# Refining a minibinder against the bacterial UPF0235 protein D0433_08540

The starting design is a 71-residue minibinder that lays two helices across the strands and loops of its target, the bacterial UPF0235 protein D0433_08540. All structures and binding outcomes here are computed predictions, not laboratory measurements.

Target: MSGKYIAVYVHPRARQRRIALRGENRYEVWVPEAPADGAANKAVQRLLAEALTVAPSRLALIRGHTSRKKVFQLMSA

Starting design: MSRMSRSDFLYFRSFFLEGRQDFLNKRENFIKYGRGDGKKRAEFIEDRKDFIQTARDFLEIREFYLKQLAQ

The two are predicted to dock like this:
Amino acid sequence: MSGKYIAVYVHPRARQRRIALRGENRYEVWVPEAPADGAANKAVQRLLAEALTVAPSRLALIRGHTSRKKVFQLMSA
Amino acid sequence: MSRMSRSDFLYFRSFFLEGRQDFLNKRENFIKYGRGDGKKRAEFIEDRKDFIQTARDFLEIREFYLKQLAQ
Repeated sequence: MSGKYIAVYVHPRARQRRIALRGENRYEVWVPEAPADGAANKAVQRLLAEALTVAPSRLALIRGHTSRKKVFQLMSA
Repeated sequence: MSRMSRSDFLYFRSFFLEGRQDFLNKRENFIKYGRGDGKKRAEFIEDRKDFIQTARDFLEIREFYLKQLAQ
């Protein structure tokens, strides 16, 4: 569904990358990188794409580029 | 951003404002106990930056939603 919003809370400085579903369109993600790091955003996108079984390019980071609270939008294929 | 429903907005409000009291508690603890500790100071500054950016992100979402209602 085009335009679906997905909220992600990021736990920085984690030992391992991990993702957990917490509610409808709500995830928690653990990454080693800081929240402001572009590598963190990429890792979150990849983990979320895997969990949703979609291509990473279908997930656009809309808000939270430098913060722990991030919002992605699921785009049309 | 696609059109935002009222339920989407309320969900984002909750999501972005969650932890406001936790931040205020952390600020109070830092003021009372942590001012002389470099590690605690660094942690507080980082938490404050994140809280401020979270508030800015929500204000942008609120503006989008309000403009959408006004057409």

The binder's M1 and S2 lie against target Y5. On helix 1, Y11, F12, F15 and F16 cover a strand surface including target Y5, A7, K69 and V71, while E18 pairs with target R26. On helix 2, E46, D47, D50 and E60 form salt bridges with target R13, R68 and R63.

Each variant is made from the incumbent, the best design so far, and compared with it. Residues belong to the binder unless marked as the target's.

## 1. Y11F

Y11 rests against target A7 and R26. What does removing its hydroxyl do?

Result: Predicted binding is stronger, and this variant becomes the incumbent. F11 keeps both contacts and adds target N25, perhaps because the plain ring settles more easily here.

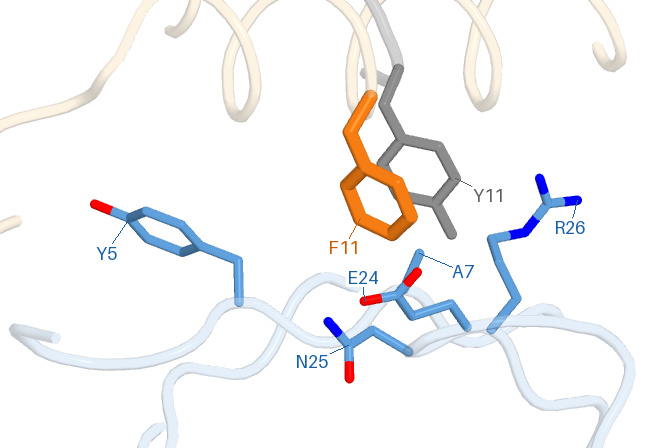
Y11F near target A7, N25 and R26, with the old side chain gray, the new one orange and target residues blue. The close-ups each come from a single predicted structure, whose polar contacts are dashed; the text goes by what most predictions agree on, which may be fewer bonds.

## 2. D8E

D8, on helix 1, lies against target Y5. How does a longer acid fare?

Result: Predicted affinity is far lower. No reliable binding arrangement emerges, and the contacts do not explain so large an effect.

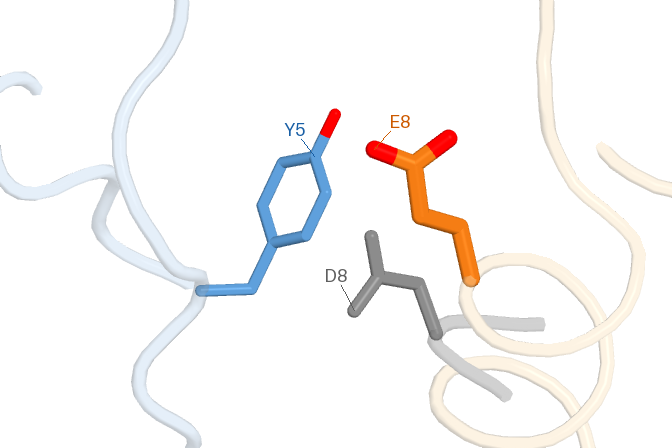
D8E beside target Y5.

## 3. D8E and R35A

D8 touches target Y5, while loop residue R35 has no lasting target contact. What if D8E comes with alanine at 35?

Result: The pair is predicted to bind far more weakly, with no dependable placement. D8E alone does likewise, so R35A offers no evident rescue.

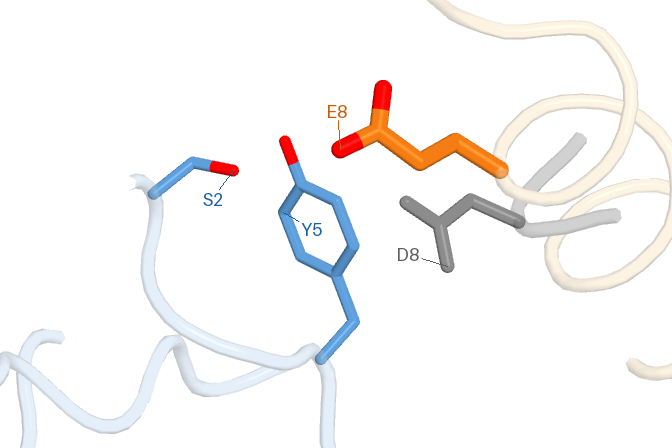
D8E with target S2 and Y5.

## 4. E18S

E18 forms a salt bridge with target R26. What happens with a small, neutral serine?

Result: Predicted binding is about the same, and the incumbent stays. S18 hydrogen-bonds to target K69, and S14 to target R26, which may offset the lost charge pair.

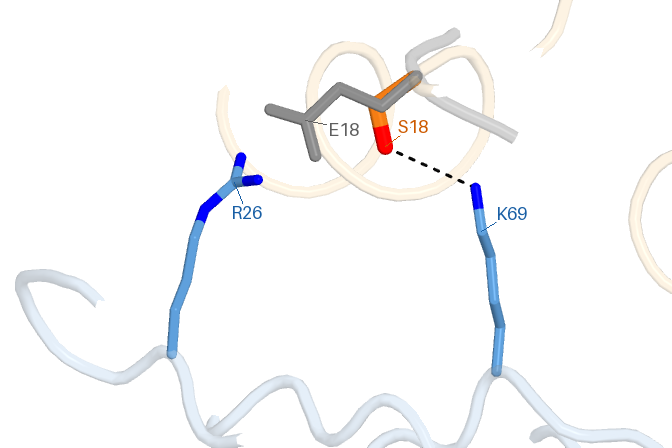
E18S with target R26 and K69.

## 5. M1Q and E46K

M1 nestles against target Y5 and I62, and in the incumbent E46 grazes target R68. What do a polar first residue and a reversed charge do?

Result: They are predicted to impair binding greatly, leaving the complex uncertain. Lost hydrophobic packing or repulsion from target arginines could be responsible, but neither mutation is tested alone.

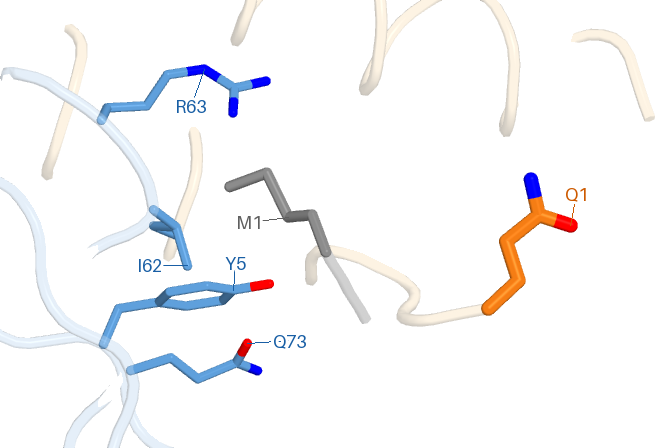
M1Q, overlaid on the earlier design's pose, near target Y5 and I62.

## 6. F11M and F12E

F11 contacts target A7, N25 and R26, and F12 covers target Y5 and V71. How do methionine and glutamate compare?

Result: Predicted affinity is much lower, and the binder cannot be placed reliably. Burying a charge at position 12 is a plausible cost, though F11M may contribute.

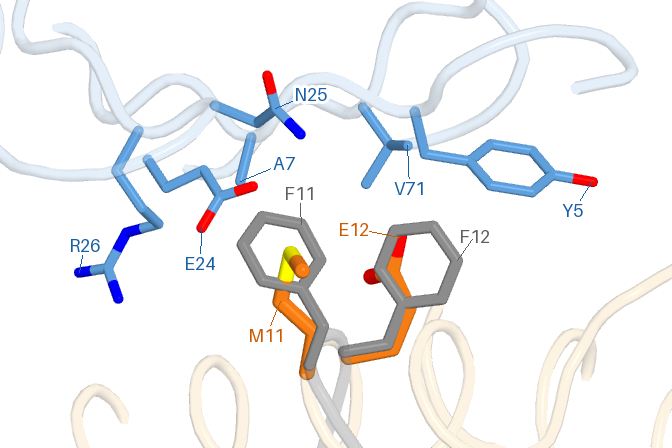
F11M and F12E, overlaid on the earlier design's pose, near target Y5, A7, R26 and V71.

## 7. D50L

D50 sits against target S67 and R68, hydrogen-bonding to the latter's backbone. What does leucine do here?

Result: Predicted binding is far weaker, with no convincing docked arrangement. Leucine's side chain cannot accept a hydrogen bond or complement arginine, so it probably suits this polar loop poorly.

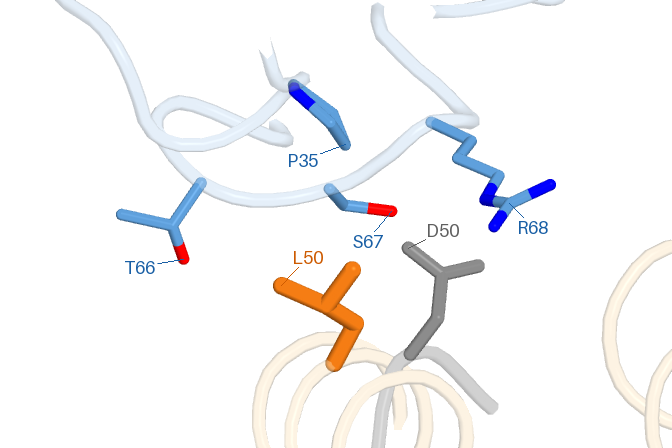
D50L beside target T66, S67 and R68.

## 8. S2P

S2, in the N-terminal loop, hydrogen-bonds to target Y5 and Q73. What changes with a rigid proline?

Result: Predicted affinity is essentially unchanged, so S2 stays. P2 leans on the same target residues, suggesting that packing can substitute for those bonds.

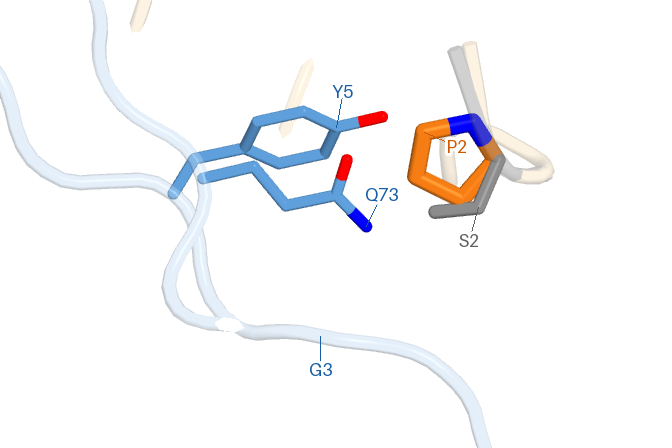
S2P with target G3, Y5 and Q73.

## 9. R3E and F15V

Loop residue R3 brushes target S2 and Y5, while F15 sits among target A7, V8, R26 and K69. What follows a charge reversal and a smaller side chain?

Result: The variant is predicted to bind much more weakly and has no trustworthy placement. Losing the ring's broad contact may matter, but R3E's share is unknown.

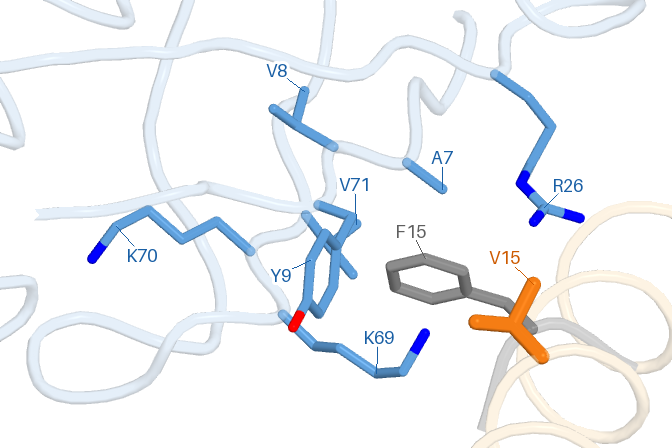
F15V, overlaid on the earlier design's pose, near target A7, V8, R26 and K69.

## 10. F15Y

F15 touches target A7, V8, R26 and K69, with a backbone hydrogen bond to the last. What does adding a hydroxyl do?

Result: It is predicted to impair binding severely. Y15 contacts target A7 and V71 only, M1 leaves target I62, and S2 loses its hydrogen bonds. Accommodating the hydroxyl may shift the binder.

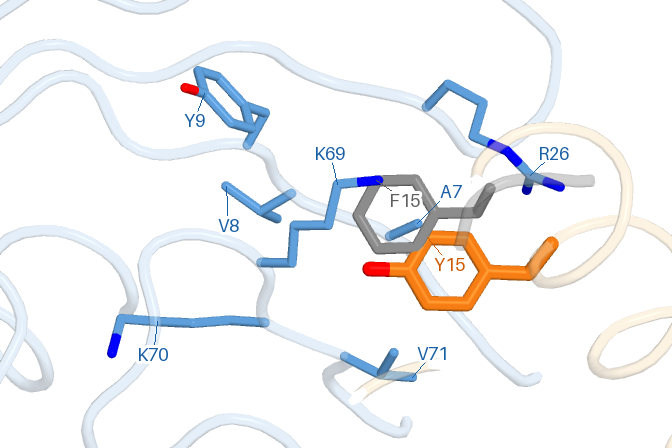
F15Y among target A7, V8, R26, K69 and V71.

## 11. F11Y and F12L

F11 meets target A7, N25 and R26, and F12 meets target Y5 and V71. What if tyrosine returns alongside a leucine?

Result: This variant is predicted to bind more tightly and becomes the incumbent. Y11 hydrogen-bonds to the backbone of target A7, E24 and N25, L12 keeps F12's partners, and M4 reaches target Y5. Only F12L distinguishes this design from the start, which points to leucine, perhaps because its smaller bulk lets the helix seat better.

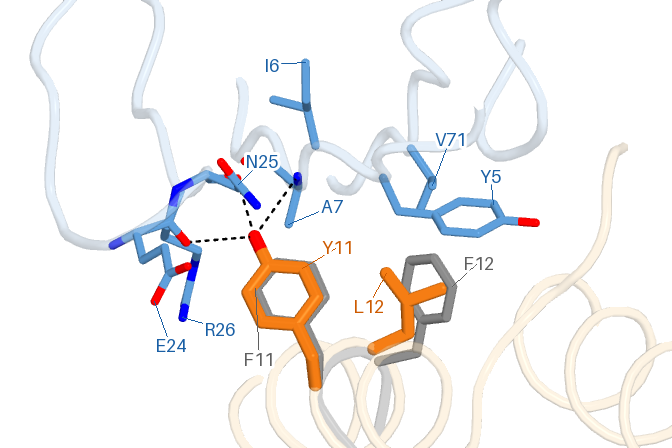
F11Y and F12L with target Y5, A7, E24, N25 and V71.

## 12. L12Y and G19D

L12 lies on target Y5 and V71, and G19, further along helix 1, skims target K69. How do larger, more polar residues fare?

Result: Predicted binding is much weaker, with no well-defined complex. Tyrosine may crowd the hydrophobic patch, or aspartate may fit poorly where glycine sits; their effects cannot be separated.

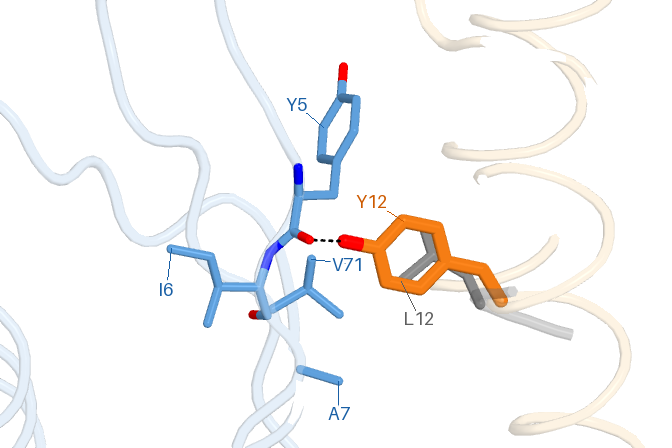
L12Y near target Y5, A7 and V71.

## 13. I61L

I61, on helix 2, rests on target R63. Does moving its side-chain branch matter?

Result: Predicted affinity hardly changes, and I61 stays. L61 only grazes target R63, and contacts elsewhere come and go, possibly balancing out.

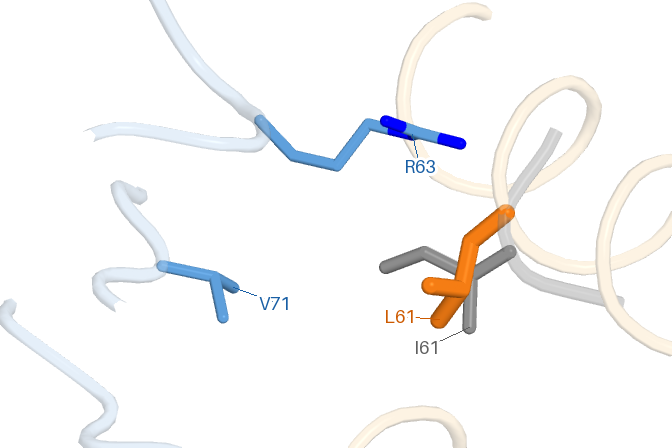
I61L with target R63 and V71.

## 14. Y11Q

Y11 presses against target A7 and N25 and hydrogen-bonds to the target backbone there and at E24. What does a flexible glutamine do?

Result: Y11Q is predicted to improve binding and is carried forward. Q11 makes only glancing contact with target E24 and N25, while F15 gains target Y9. Less bulk may let F15 settle, though the contacts do not fully explain the gain.

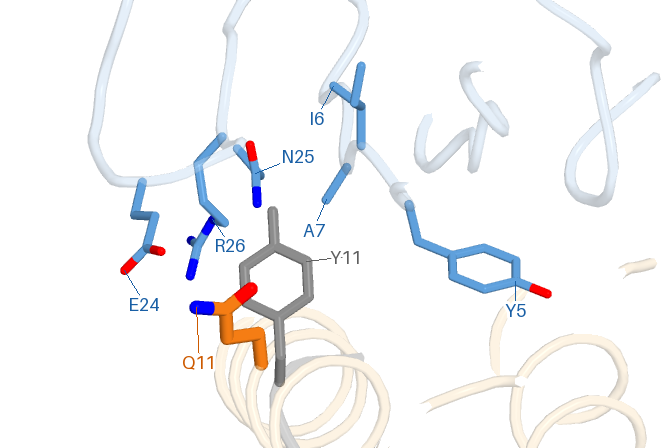
Y11Q near target A7, E24, N25 and R26.

## 15. F15Y

F15 now touches target A7, V8, Y9, R26 and K69. How does tyrosine fare alongside Q11 and L12?

Result: Predicted affinity is lower. Y15 hydrogen-bonds to the backbone of target V8 but loses packing with target V8 and Y9 and the bond to target K69. The new bond apparently does not repay those losses.

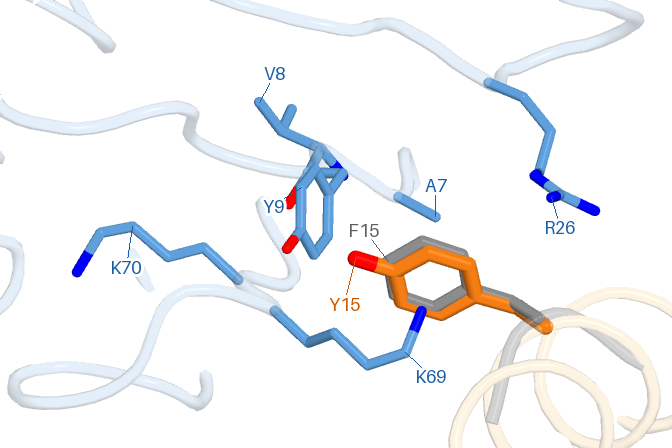
F15Y among target A7, V8, Y9, R26 and K69.

## 16. D57Q

D57, on helix 2, lies against target R63 and hydrogen-bonds to the backbone of target G64. What does a longer, neutral amide do?

Result: The variant is predicted to bind more weakly. Q57 keeps those contacts and adds a bond to the backbone of target K69, so the cost may be lost negative charge near a basic surface.

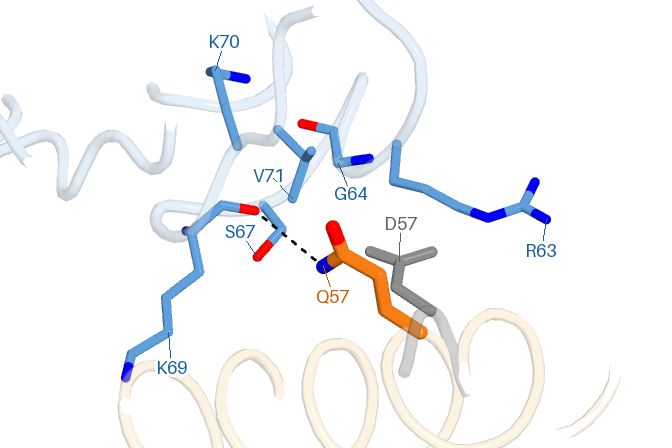
D57Q with target R63, G64 and K69.

## 17. F15V

F15 spans target A7, V8, Y9, R26 and K69. What does valine do on its own?

Result: Predicted binding is weaker. V15 reaches only target A7 and R26, and F16 loses its packing against target K69 and V71. Valine seems too short to fill the site.

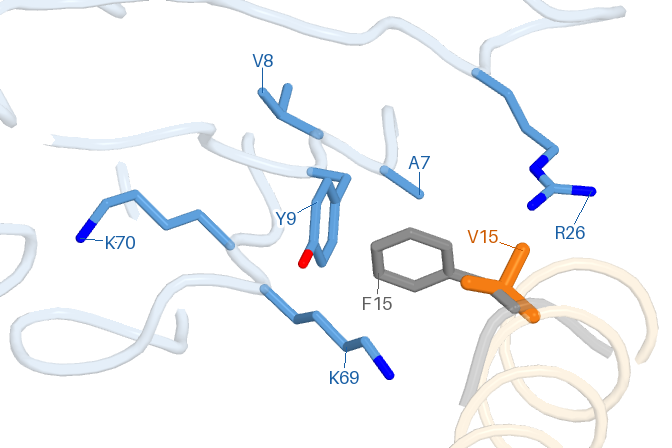
F15V among target A7, V8, Y9, R26 and K69.

## 18. D8E

D8 still touches target Y5. How does glutamate fare in this incumbent?

Result: Predicted binding is about level, and D8 stays. E8 keeps the contact, suggesting that the earlier penalty depends on the surrounding sequence.

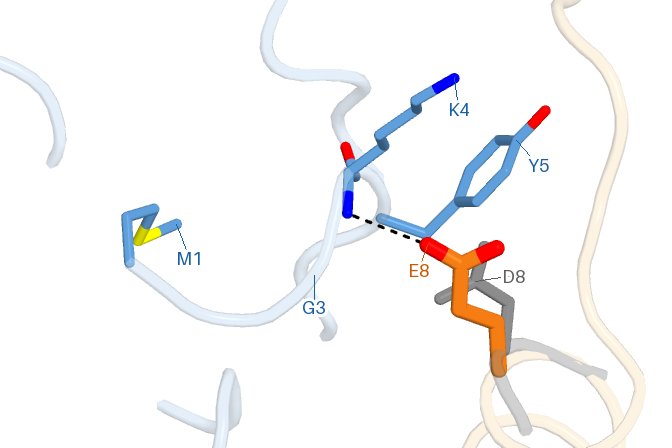
D8E near target G3, K4 and Y5.

## 19. D50N and F64W

D50 contacts target S67 and holds target R68 through a salt bridge and a backbone hydrogen bond. F64, on helix 2, brushes target Y5. What do an amide and a larger ring do?

Result: Together they are predicted to impair binding. N50 keeps the backbone bond but loses the salt bridge and target S67, while W64 has no consistent target contact. Lost charge is a plausible cause, but F64W cannot be excluded.

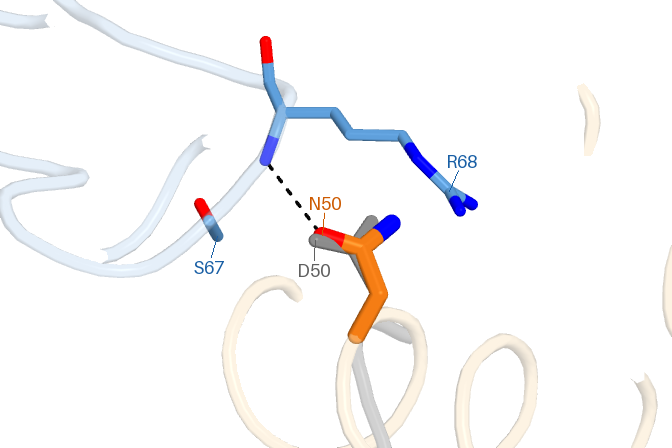
D50N beside target S67 and R68.

## The final design

Variant 14 is the overall best. It differs from the start by Y11Q and F12L, has a confidently modelled interface, and is predicted to bind far more tightly than the starting design.

Final design: MSRMSRSDFLQLRSFFLEGRQDFLNKRENFIKYGRGDGKKRAEFIEDRKDFIQTARDFLEIREFYLKQLAQ

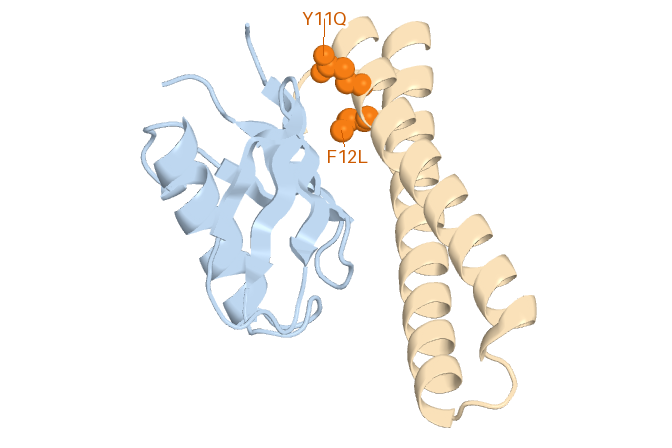
The final complex, with the target pale blue, the binder pale orange, and the changed side chains Q11 and L12 as orange spheres.

## What this target wants from a binder

On helix 1, the predictions favor well-fitted hydrophobic side chains against the target's strands. Position 15 prefers phenylalanine to tyrosine or valine, and position 12 prefers leucine to phenylalanine over target Y5 and V71. F16 and M1 extend this packing. Beside L12, position 11 does better with a lightly touching glutamine than with a well-connected tyrosine.

On helix 2, the predictions favor acids facing the target's basic surface: D50 at target R68 and D57 near target R63 and G64. The salt bridge from E18 on helix 1 appears replaceable, and positions 2 and 61 tolerate the substitutions tried.

The predictions argue against shrinking or hydroxylating F15, making position 50 hydrophobic, or replacing D57 with glutamine. Glutamate or tyrosine at 12, glutamine at 1 and lysine at 46 also warrant caution, although each appears only alongside another mutation.